The target was a DUF4833 domain-containing protein from Sediminibacterium.

Target sequence: MPTTMDPQDTFPVPTNIKNQLFYLQRTTNTNTVIYALNINDKGVLDESNPVKVFWIRYPEGGMQKDLNFIQKAFAYGTLSKKNKDGSFTIQLVAYKKKPFTLKKSPLDNTYKLYTLINNKEAEIKRVFIKIDPGGSLFSPNIAYVEMKGKEAISSKPIMERFKP

Starting antibody Fv, numbered sequentially along each chain: VH: QVQLVQSGAEVKKPGSSVKVSCKASGGSSSLDSLAFSWVRQAPGQGLEWMGGIYTAIDLVNYAQKFQGRVTITADESTSTAYMELSSLRSEDTAVYYCARQAAFINGFVWGQGTTVTVSS VL: DIQMTQSPSSVSTSVGDRVTITCRASQDIDDNLAWYQQKPGKAPKLLIYDADKLVSGVPSRFSGSGSGTDFTLTISTLQPEDFATYYCQQIDTPPYTFGGGTKVDIK

Modelled complex:
Amino acid sequence: MPTTMDPQDTFPVPTNIKNQLFYLQRTTNTNTVIYALNINDKGVLDESNPVKVFWIRYPEGGMQKDLNFIQKAFAYGTLSKKNKDGSFTIQLVAYKKKPFTLKKSPLDNTYKLYTLINNKEAEIKRVFIKIDPGGSLFSPNIAYVEMKGKEAISSKPIMERFKP
Amino acid sequence: QVQLVQSGAEVKKPGSSVKVSCKASGGSSSLDSLAFSWVRQAPGQGLEWMGGIYTAIDLVNYAQKFQGRVTITADESTSTAYMELSSLRSEDTAVYYCARQAAFINGFVWGQGTTVTVSS
Amino acid sequence: DIQMTQSPSSVSTSVGDRVTITCRASQDIDDNLAWYQQKPGKAPKLLIYDADKLVSGVPSRFSGSGSGTDFTLTISTLQPEDFATYYCQQIDTPPYTFGGGTKVDIK
Repeated sequence: MPTTMDPQDTFPVPTNIKNQLFYLQRTTNTNTVIYALNINDKGVLDESNPVKVFWIRYPEGGMQKDLNFIQKAFAYGTLSKKNKDGSFTIQLVAYKKKPFTLKKSPLDNTYKLYTLINNKEAEIKRVFIKIDPGGSLFSPNIAYVEMKGKEAISSKPIMERFKP
Repeated sequence: QVQLVQSGAEVKKPGSSVKVSCKASGGSSSLDSLAFSWVRQAPGQGLEWMGGIYTAIDLVNYAQKFQGRVTITADESTSTAYMELSSLRSEDTAVYYCARQAAFINGFVWGQGTTVTVSS
Repeated sequence: DIQMTQSPSSVSTSVGDRVTITCRASQDIDDNLAWYQQKPGKAPKLLIYDADKLVSGVPSRFSGSGSGTDFTLTISTLQPEDFATYYCQQIDTPPYTFGGGTKVDIK
């Protein structure tokens, strides 16, 4: 079973975000990056850009804001490629070697985003980046990345920390 | 500590080209992608953004003033960016800086600069 | 292109004085503004990012404020090492344009 969350998990948990797949937070502040399924009002997925990315600025009253260019291109944006089976390979621009798969859940037939957590296929729910003092402006001191989610079939909570 | 180290000073004739390199070294970055900008500063003048390259999305942006004369490239395997400016004129005499955007901070970290002198 | 209007272009001042530099963007750039210090013969040095966030190691006498279109850099008690040229830069949308600079000189 997953361990109890440590004190830095006093971060806000996004609620009422339409089509949310997962969110990303880091220790510097509570500004939160939302990754959401990019579907129109008729439920049709944008296959050229299936995941949309935006801020929830909790220090500023929780307002939604667009990412600026470099925030998308260098830090928080995604790349996508449609696979032959109709799923999509999704990569975070900042860490391409940990790919995700966007595909329909076997449980409810809705799109979910999957990756390996502790070598098990899991629906990703949260990415947390722990940044310690002692780094530099150009090279932050990343203590670990934490991925939390639910196992794809059992839906049991699962979590992994790794040093990137 | 990551450092940006640029190639050395150049003296060029009008009509020629110059290619400046910028190597990121000494960092502990686990990121494969690069985001570099090139900025110039003529003697006694301000800072002028020339263009940038963002390898994660295969994109190069150029300021309109330099479009057609500047070419920016990068080599991810060596963490090196290049800027080539063609059809040089005396008003291109400047210090040319590379700058890298920080991963989690919205700002530039700068190389030492490369002086390019264009004289007839 | 987003134009950045920086004022004053220069200021003649004394150690211990308060210095205020302003920068105006031609359109809303949210908090996507950086402030740099540049000394002769040296590369610019980042002081403030995201309009009001101080880079680690930069003295607390430096502060930034503003959002949207109007921004301010303040040096509360000028020190001898602060005589330099200061630039603002918008980092919202390429091209990443700079203000014209403010030269802070000894009186």

All structures and binding outcomes here are predictions from modelled interfaces, not measurements.

## Mutant 1: heavy-chain L31T and I57W

The binder was altered by heavy-chain L31T and I57W, and its predicted grip on the target loosened greatly. In the parent sequence, L31 in CDR-H1 lay against target F74 and A94, and I57 in CDR-H2 against target F69 and A73. The mutant could not be placed reliably. Threonine offers less nonpolar surface and tryptophan needs more room, so either could have been responsible.

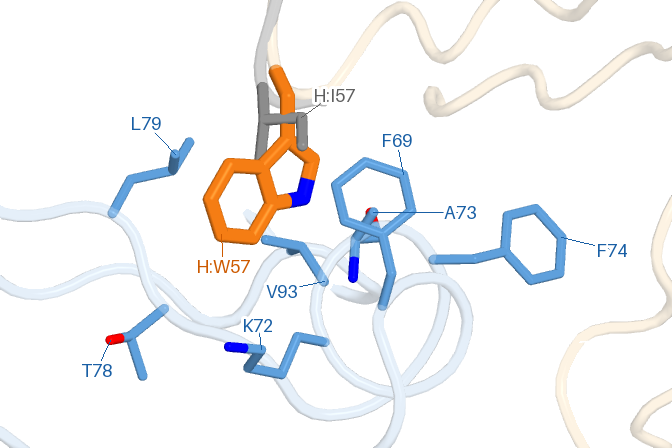
Heavy-chain I57W near target F69, A73 and V93, with the old side chain gray, the new one orange and target residues blue. These views use one predicted model apiece and draw its polar contacts as dashes; the description keeps to bonds found in a majority of the models.

## Mutant 2: light-chain D30A

Predicted binding of the light-chain D30A mutant showed a large loss relative to the parent sequence. D30 in CDR-L1 had rested against target K65, and the model found no dependable pose without it. Removing a negative charge beside a lysine may have weakened attraction at this edge of the site.

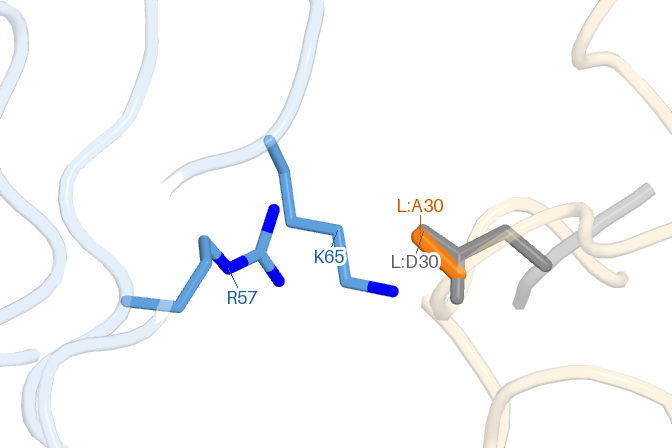
Light-chain D30A with target R57 and K65.

## Mutant 3: heavy-chain L59W

After heavy-chain L59W, predicted binding was far worse than that of the parent sequence. L59 in CDR-H2 had been one of several side chains around F69, on a target helix. No trustworthy complex emerged, possibly because the large, rigid indole did not fit where leucine had.

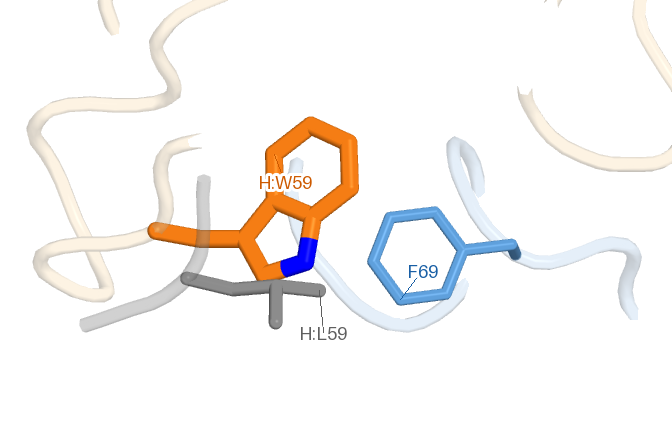
Heavy-chain L59W with target F69.

## Mutant 4: heavy-chain N61E and R100L

Heavy-chain N61E and R100L together sharply weakened the modelled grip. N61 in CDR-H2 had only grazed target F69, and R100 in CDR-H3 had only grazed target F138. The mutant's pose was uncertain, and such light contacts did not explain the loss. Both edits made the binder more negative, and either might have disturbed a loop.

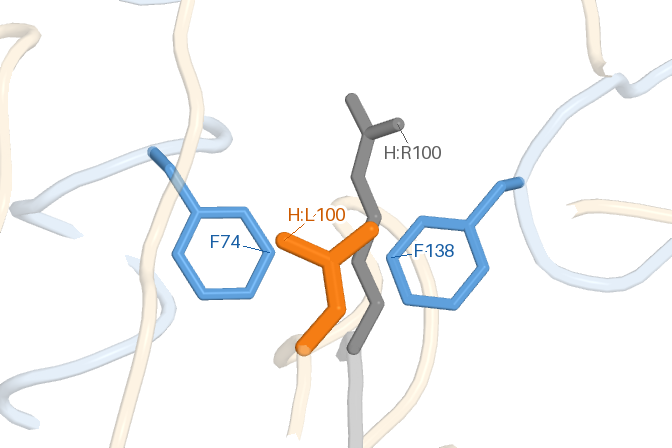
Heavy-chain R100L with target F74 and F138.

## Mutant 5: heavy-chain Y54W and light-chain D30E

For heavy-chain Y54W with light-chain D30E, the predicted result was a loss relative to the parent sequence. Y54 in CDR-H2 had covered target F69 and I70, while D30 met target K65. Both edits kept the kind of chemistry but enlarged the side chain, and no reliable pose resulted. Size may have mattered at either position.

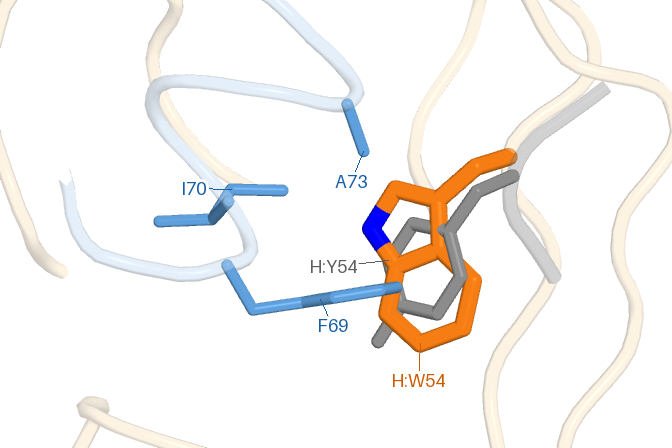
Heavy-chain Y54W with target F69, I70 and A73.

## Mutant 6: light-chain Y96F

Modelled binding after light-chain Y96F was better than that of the parent sequence. The CDR-L3 tyrosine had made only glancing contact with target F69 and I70, whereas phenylalanine settled against both. Dropping the hydroxyl probably let the ring approach this nonpolar patch without burying a polar group. Heavy-chain L31 and A103 lost contact with target F74, as did heavy-chain I57 with target F69. Y96F was carried forward.

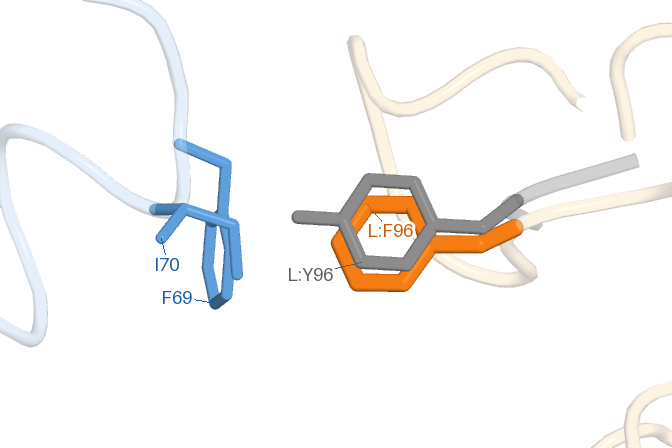
Light-chain Y96F with target F69 and I70.

## Mutant 7: heavy-chain L31F and Y54N

The binder received heavy-chain L31F and Y54N, and its predicted hold became much weaker. L31 had been touching target A94, and Y54 target F69 and I70. The mutant had no dependable placement. Asparagine took an aromatic ring away from the nonpolar helix face and phenylalanine added bulk to CDR-H1, but their effects could not be separated.

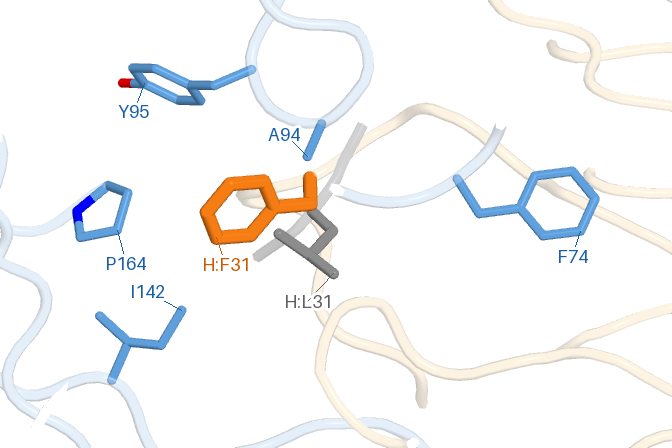
Heavy-chain L31F with target F74, A94, Y95, I142 and P164.

## Mutant 8: heavy-chain S30P

The heavy-chain S30P mutant gave a predicted gain over the parent sequence. The CDR-H1 serine had hydrogen-bonded to the backbone of target P164; proline instead nestled against target P140 and I142. Heavy-chain L31 regained target F74, while light-chain D30 lost a salt bridge it had by then formed with target K65. Proline's nonpolar ring plausibly suited its new neighbours and may have stiffened the loop. S30P joined the parent sequence.

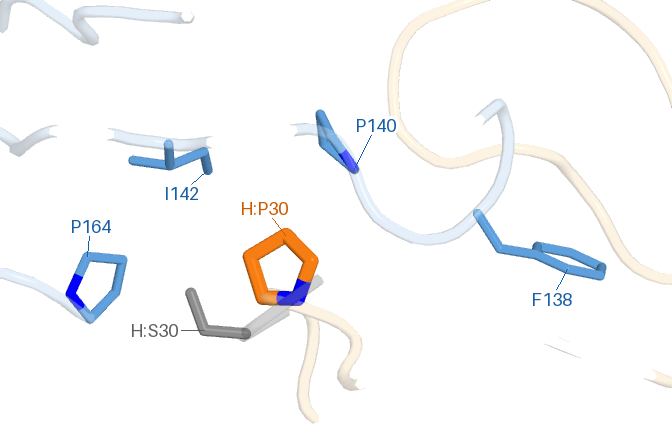
Heavy-chain S30P with target F138, P140, I142 and P164.

## Mutant 9: heavy-chain S33W

With heavy-chain S33W, predicted binding fell far below that of the parent sequence. S33 in CDR-H1 had just brushed target F74 and V93, and tryptophan pressed against target F74 and A94. Heavy-chain A102 and F104 gained contact with target F138 and Y76, respectively, but heavy-chain L31 lost F74, and heavy-chain V2 and L4 lost F138. The indole may have displaced its neighbours, costing more than its own contacts repaid.

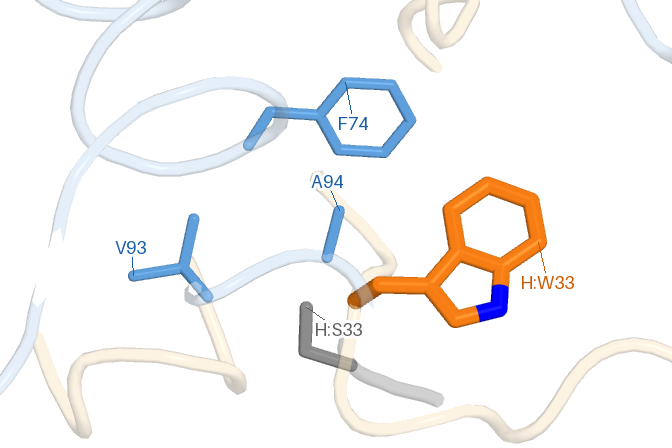
Heavy-chain S33W with target F74, V93 and A94.

## Mutant 10: heavy-chain D32N and R100K

Heavy-chain D32N and R100K left the modelled grip about as it was, and neither was kept. D32 in CDR-H1 had skimmed target A94, K96 and K97, while asparagine made no lasting contact. R100 now lay against target F138, which lysine only grazed. Heavy-chain A102 moved from target L137 to F138, and heavy-chain A103 lost a backbone hydrogen bond to L137. Gains elsewhere, including heavy-chain Y54 against target I70, may have offset the losses.

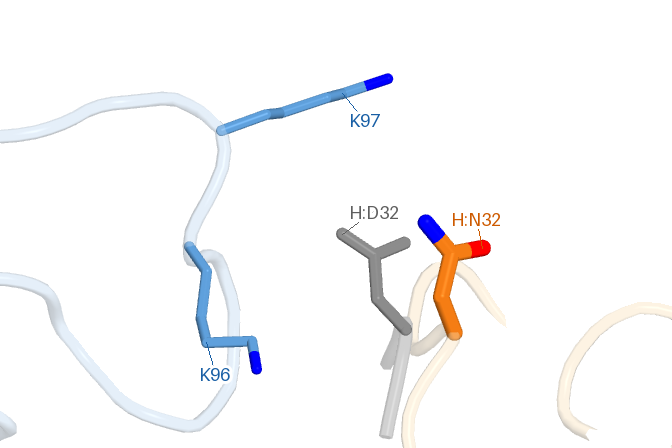
Heavy-chain D32N with target K96 and K97.

## Mutant 11: heavy-chain F104L

For heavy-chain F104L, the prediction was parity with the parent sequence, which kept F104. This CDR-H3 phenylalanine had contacted target I131, P140 and I142, and leucine retained the first two. Heavy-chain D32 also gained a salt bridge to target K97. A sizeable nonpolar side chain appeared to suffice here, even without a ring.

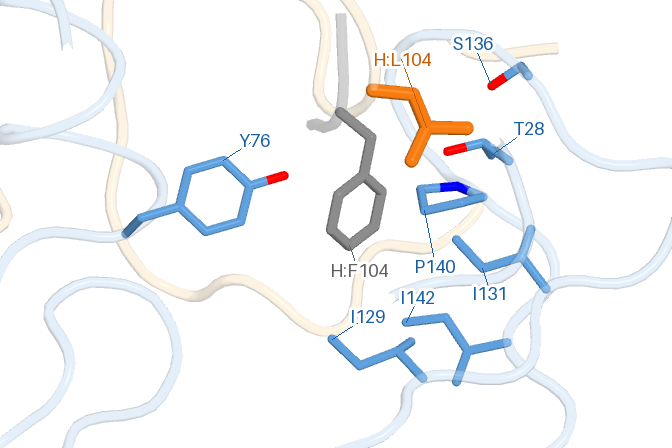
Heavy-chain F104L with target Y76, I131, P140 and I142.

## Mutant 12: heavy-chain V109E

Predicted binding after heavy-chain V109E surpassed that of the parent sequence. Valine in CDR-H3 had touched target L137 and F138, whereas glutamate touched only F138 and formed no salt bridge with the target, so its own contacts did not explain the gain. Heavy-chain Y54, A102 and A103 picked up target I70, F138 and F74, respectively. Heavy-chain V2 and L4 left F138, and heavy-chain S28 lost a hydrogen bond to target S139. The loops may have seated more favorably, and V109E was retained.

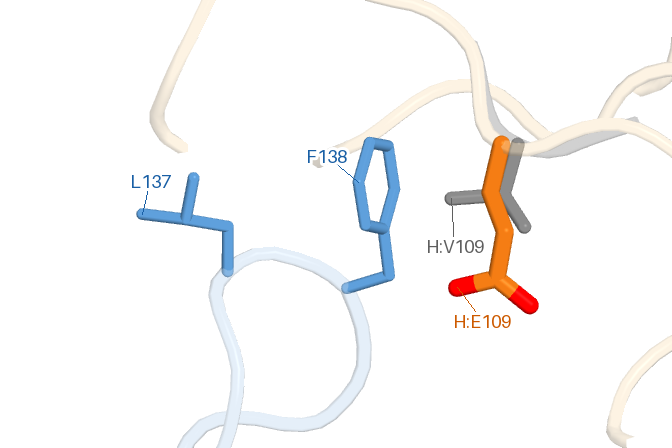
Heavy-chain V109E with target L137 and F138.

## Mutant 13: heavy-chain F104Y

The binder was changed by heavy-chain F104Y, and its predicted grip stayed much the same. Tyrosine kept phenylalanine's contacts with target R26, Y76, I131 and P140, although a backbone hydrogen bond to R26 disappeared. Together with F104L, this suggested a pocket that accepted several large, mostly nonpolar side chains. The parent sequence was unchanged.

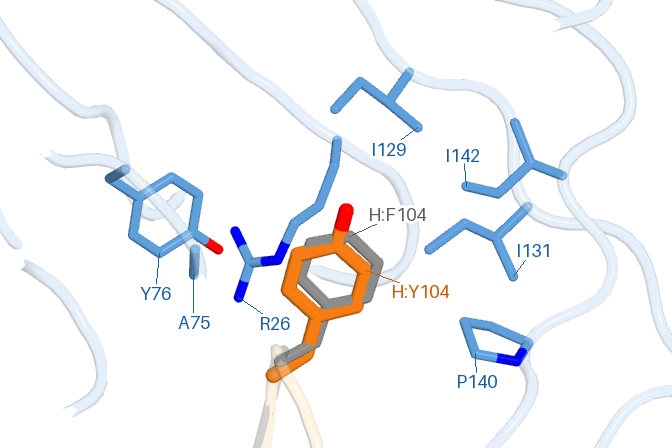
Heavy-chain F104Y with target R26, Y76, I131 and P140.

## Mutant 14: heavy-chain S33G and A103R

Heavy-chain S33G with A103R produced a predicted gain over the parent sequence. Glycine still brushed target F74 but no longer V93. In CDR-H3, alanine had contacted only F74, while arginine lay along target F74 and A75 and hydrogen-bonded to the F74 backbone. Heavy-chain D32 gained contact and a backbone hydrogen bond with target A94. Heavy-chain L31 moved from F74 to target I142, which heavy-chain P30 left, and heavy-chain Y54 lost target I70.

Arginine's long nonpolar stem and hydrogen-bonding tip could suit this helix, and glycine may have let CDR-H1 draw closer. Neither edit was tested alone, and both were carried forward.

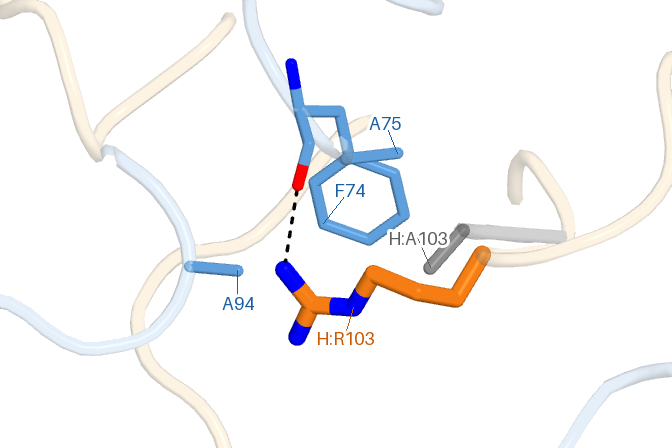
Heavy-chain A103R with target F74, A75 and A94.

## Mutant 15: light-chain D31S

Modelled binding after light-chain D31S was on par with that of the parent sequence, and the edit was dropped. D31 in CDR-L1 had formed a salt bridge with target R57 while sitting close to the like charge of target E60. Serine made no persistent contact, so the lost attraction and relieved repulsion may have cancelled.

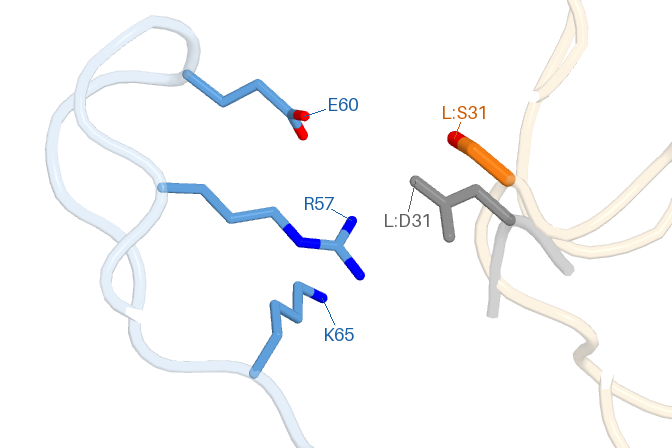
Light-chain D31S with target R57, E60 and K65.

## Mutant 16: light-chain D92E

Light-chain D92E made little difference to the predicted grip and was not adopted. Both aspartate and glutamate at this CDR-L3 position formed a backbone-to-backbone hydrogen bond with target F69. That bond used no side-chain atoms, which probably explained why the extra length was tolerated.

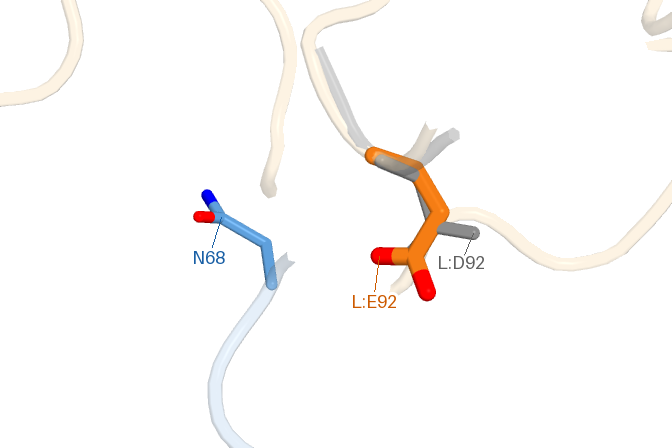
Light-chain D92E with target N68.

## Mutant 17: heavy-chain A102G

The heavy-chain A102G mutant was predicted to bind about as well as the parent sequence, which kept A102. The CDR-H3 alanine had rested against target F138, while glycine only skimmed target F74 and F138. The methyl group seemed to contribute little.

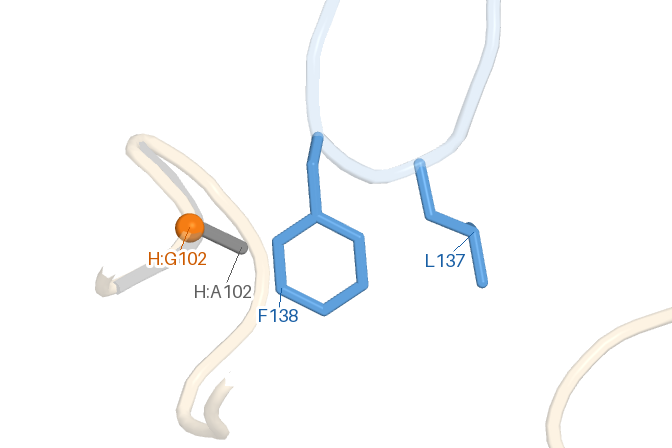
Heavy-chain A102G with target L137 and F138.

## The final design

Mutant 14 was the best design, carrying heavy-chain S30P, S33G, A103R and V109E with light-chain Y96F. It was predicted to bind far better than the starting antibody, and its interface was modelled with confidence.

Final sequence: VH: QVQLVQSGAEVKKPGSSVKVSCKASGGSSPLDGLAFSWVRQAPGQGLEWMGGIYTAIDLVNYAQKFQGRVTITADESTSTAYMELSSLRSEDTAVYYCARQARFINGFEWGQGTTVTVSS VL: DIQMTQSPSSVSTSVGDRVTITCRASQDIDDNLAWYQQKPGKAPKLLIYDADKLVSGVPSRFSGSGSGTDFTLTISTLQPEDFATYYCQQIDTPPFTFGGGTKVDIK

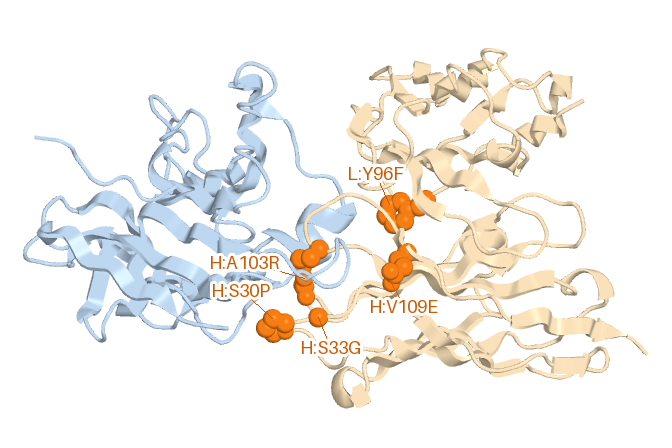
The whole final complex, with the target pale blue, the binder pale orange and side chains that differ from the start as orange spheres.

## What the predictions favored

The predictions favored close nonpolar cover of the target's helical stretch from F69 to Y76. Heavy-chain Y54 and L59 and light-chain P94 and F96 surrounded target F69, with phenylalanine preferred over tyrosine at light-chain 96. Heavy-chain I57 met target A73, L79 and V93, while heavy-chain A35, Q101 and R103 covered target F74. Arginine at 103 added a hydrogen bond to the target backbone, though it was tested only alongside glycine at heavy-chain 33.

A second patch, around target Y76, I131 and P140, accepted phenylalanine, leucine or tyrosine at heavy-chain 104. Nearby, the models favored proline over serine at heavy-chain 30 and glutamate over valine at heavy-chain 109, the latter for unclear reasons. Among polar contacts, light-chain N32 and I91 and heavy-chain N106 hydrogen-bonded to target N68, and aspartate at light-chain 30 beside target K65 was worth keeping. Light-chain 31 and 92 and heavy-chain 102 tolerated the modest edits tried.

The main thing to avoid was added bulk in CDR-H1 and CDR-H2. Tryptophan alone at heavy-chain 33 or 59 brought a large predicted loss. Every mutant that changed heavy-chain L31, Y54 or I57 also fared worse, although each of those carried two edits.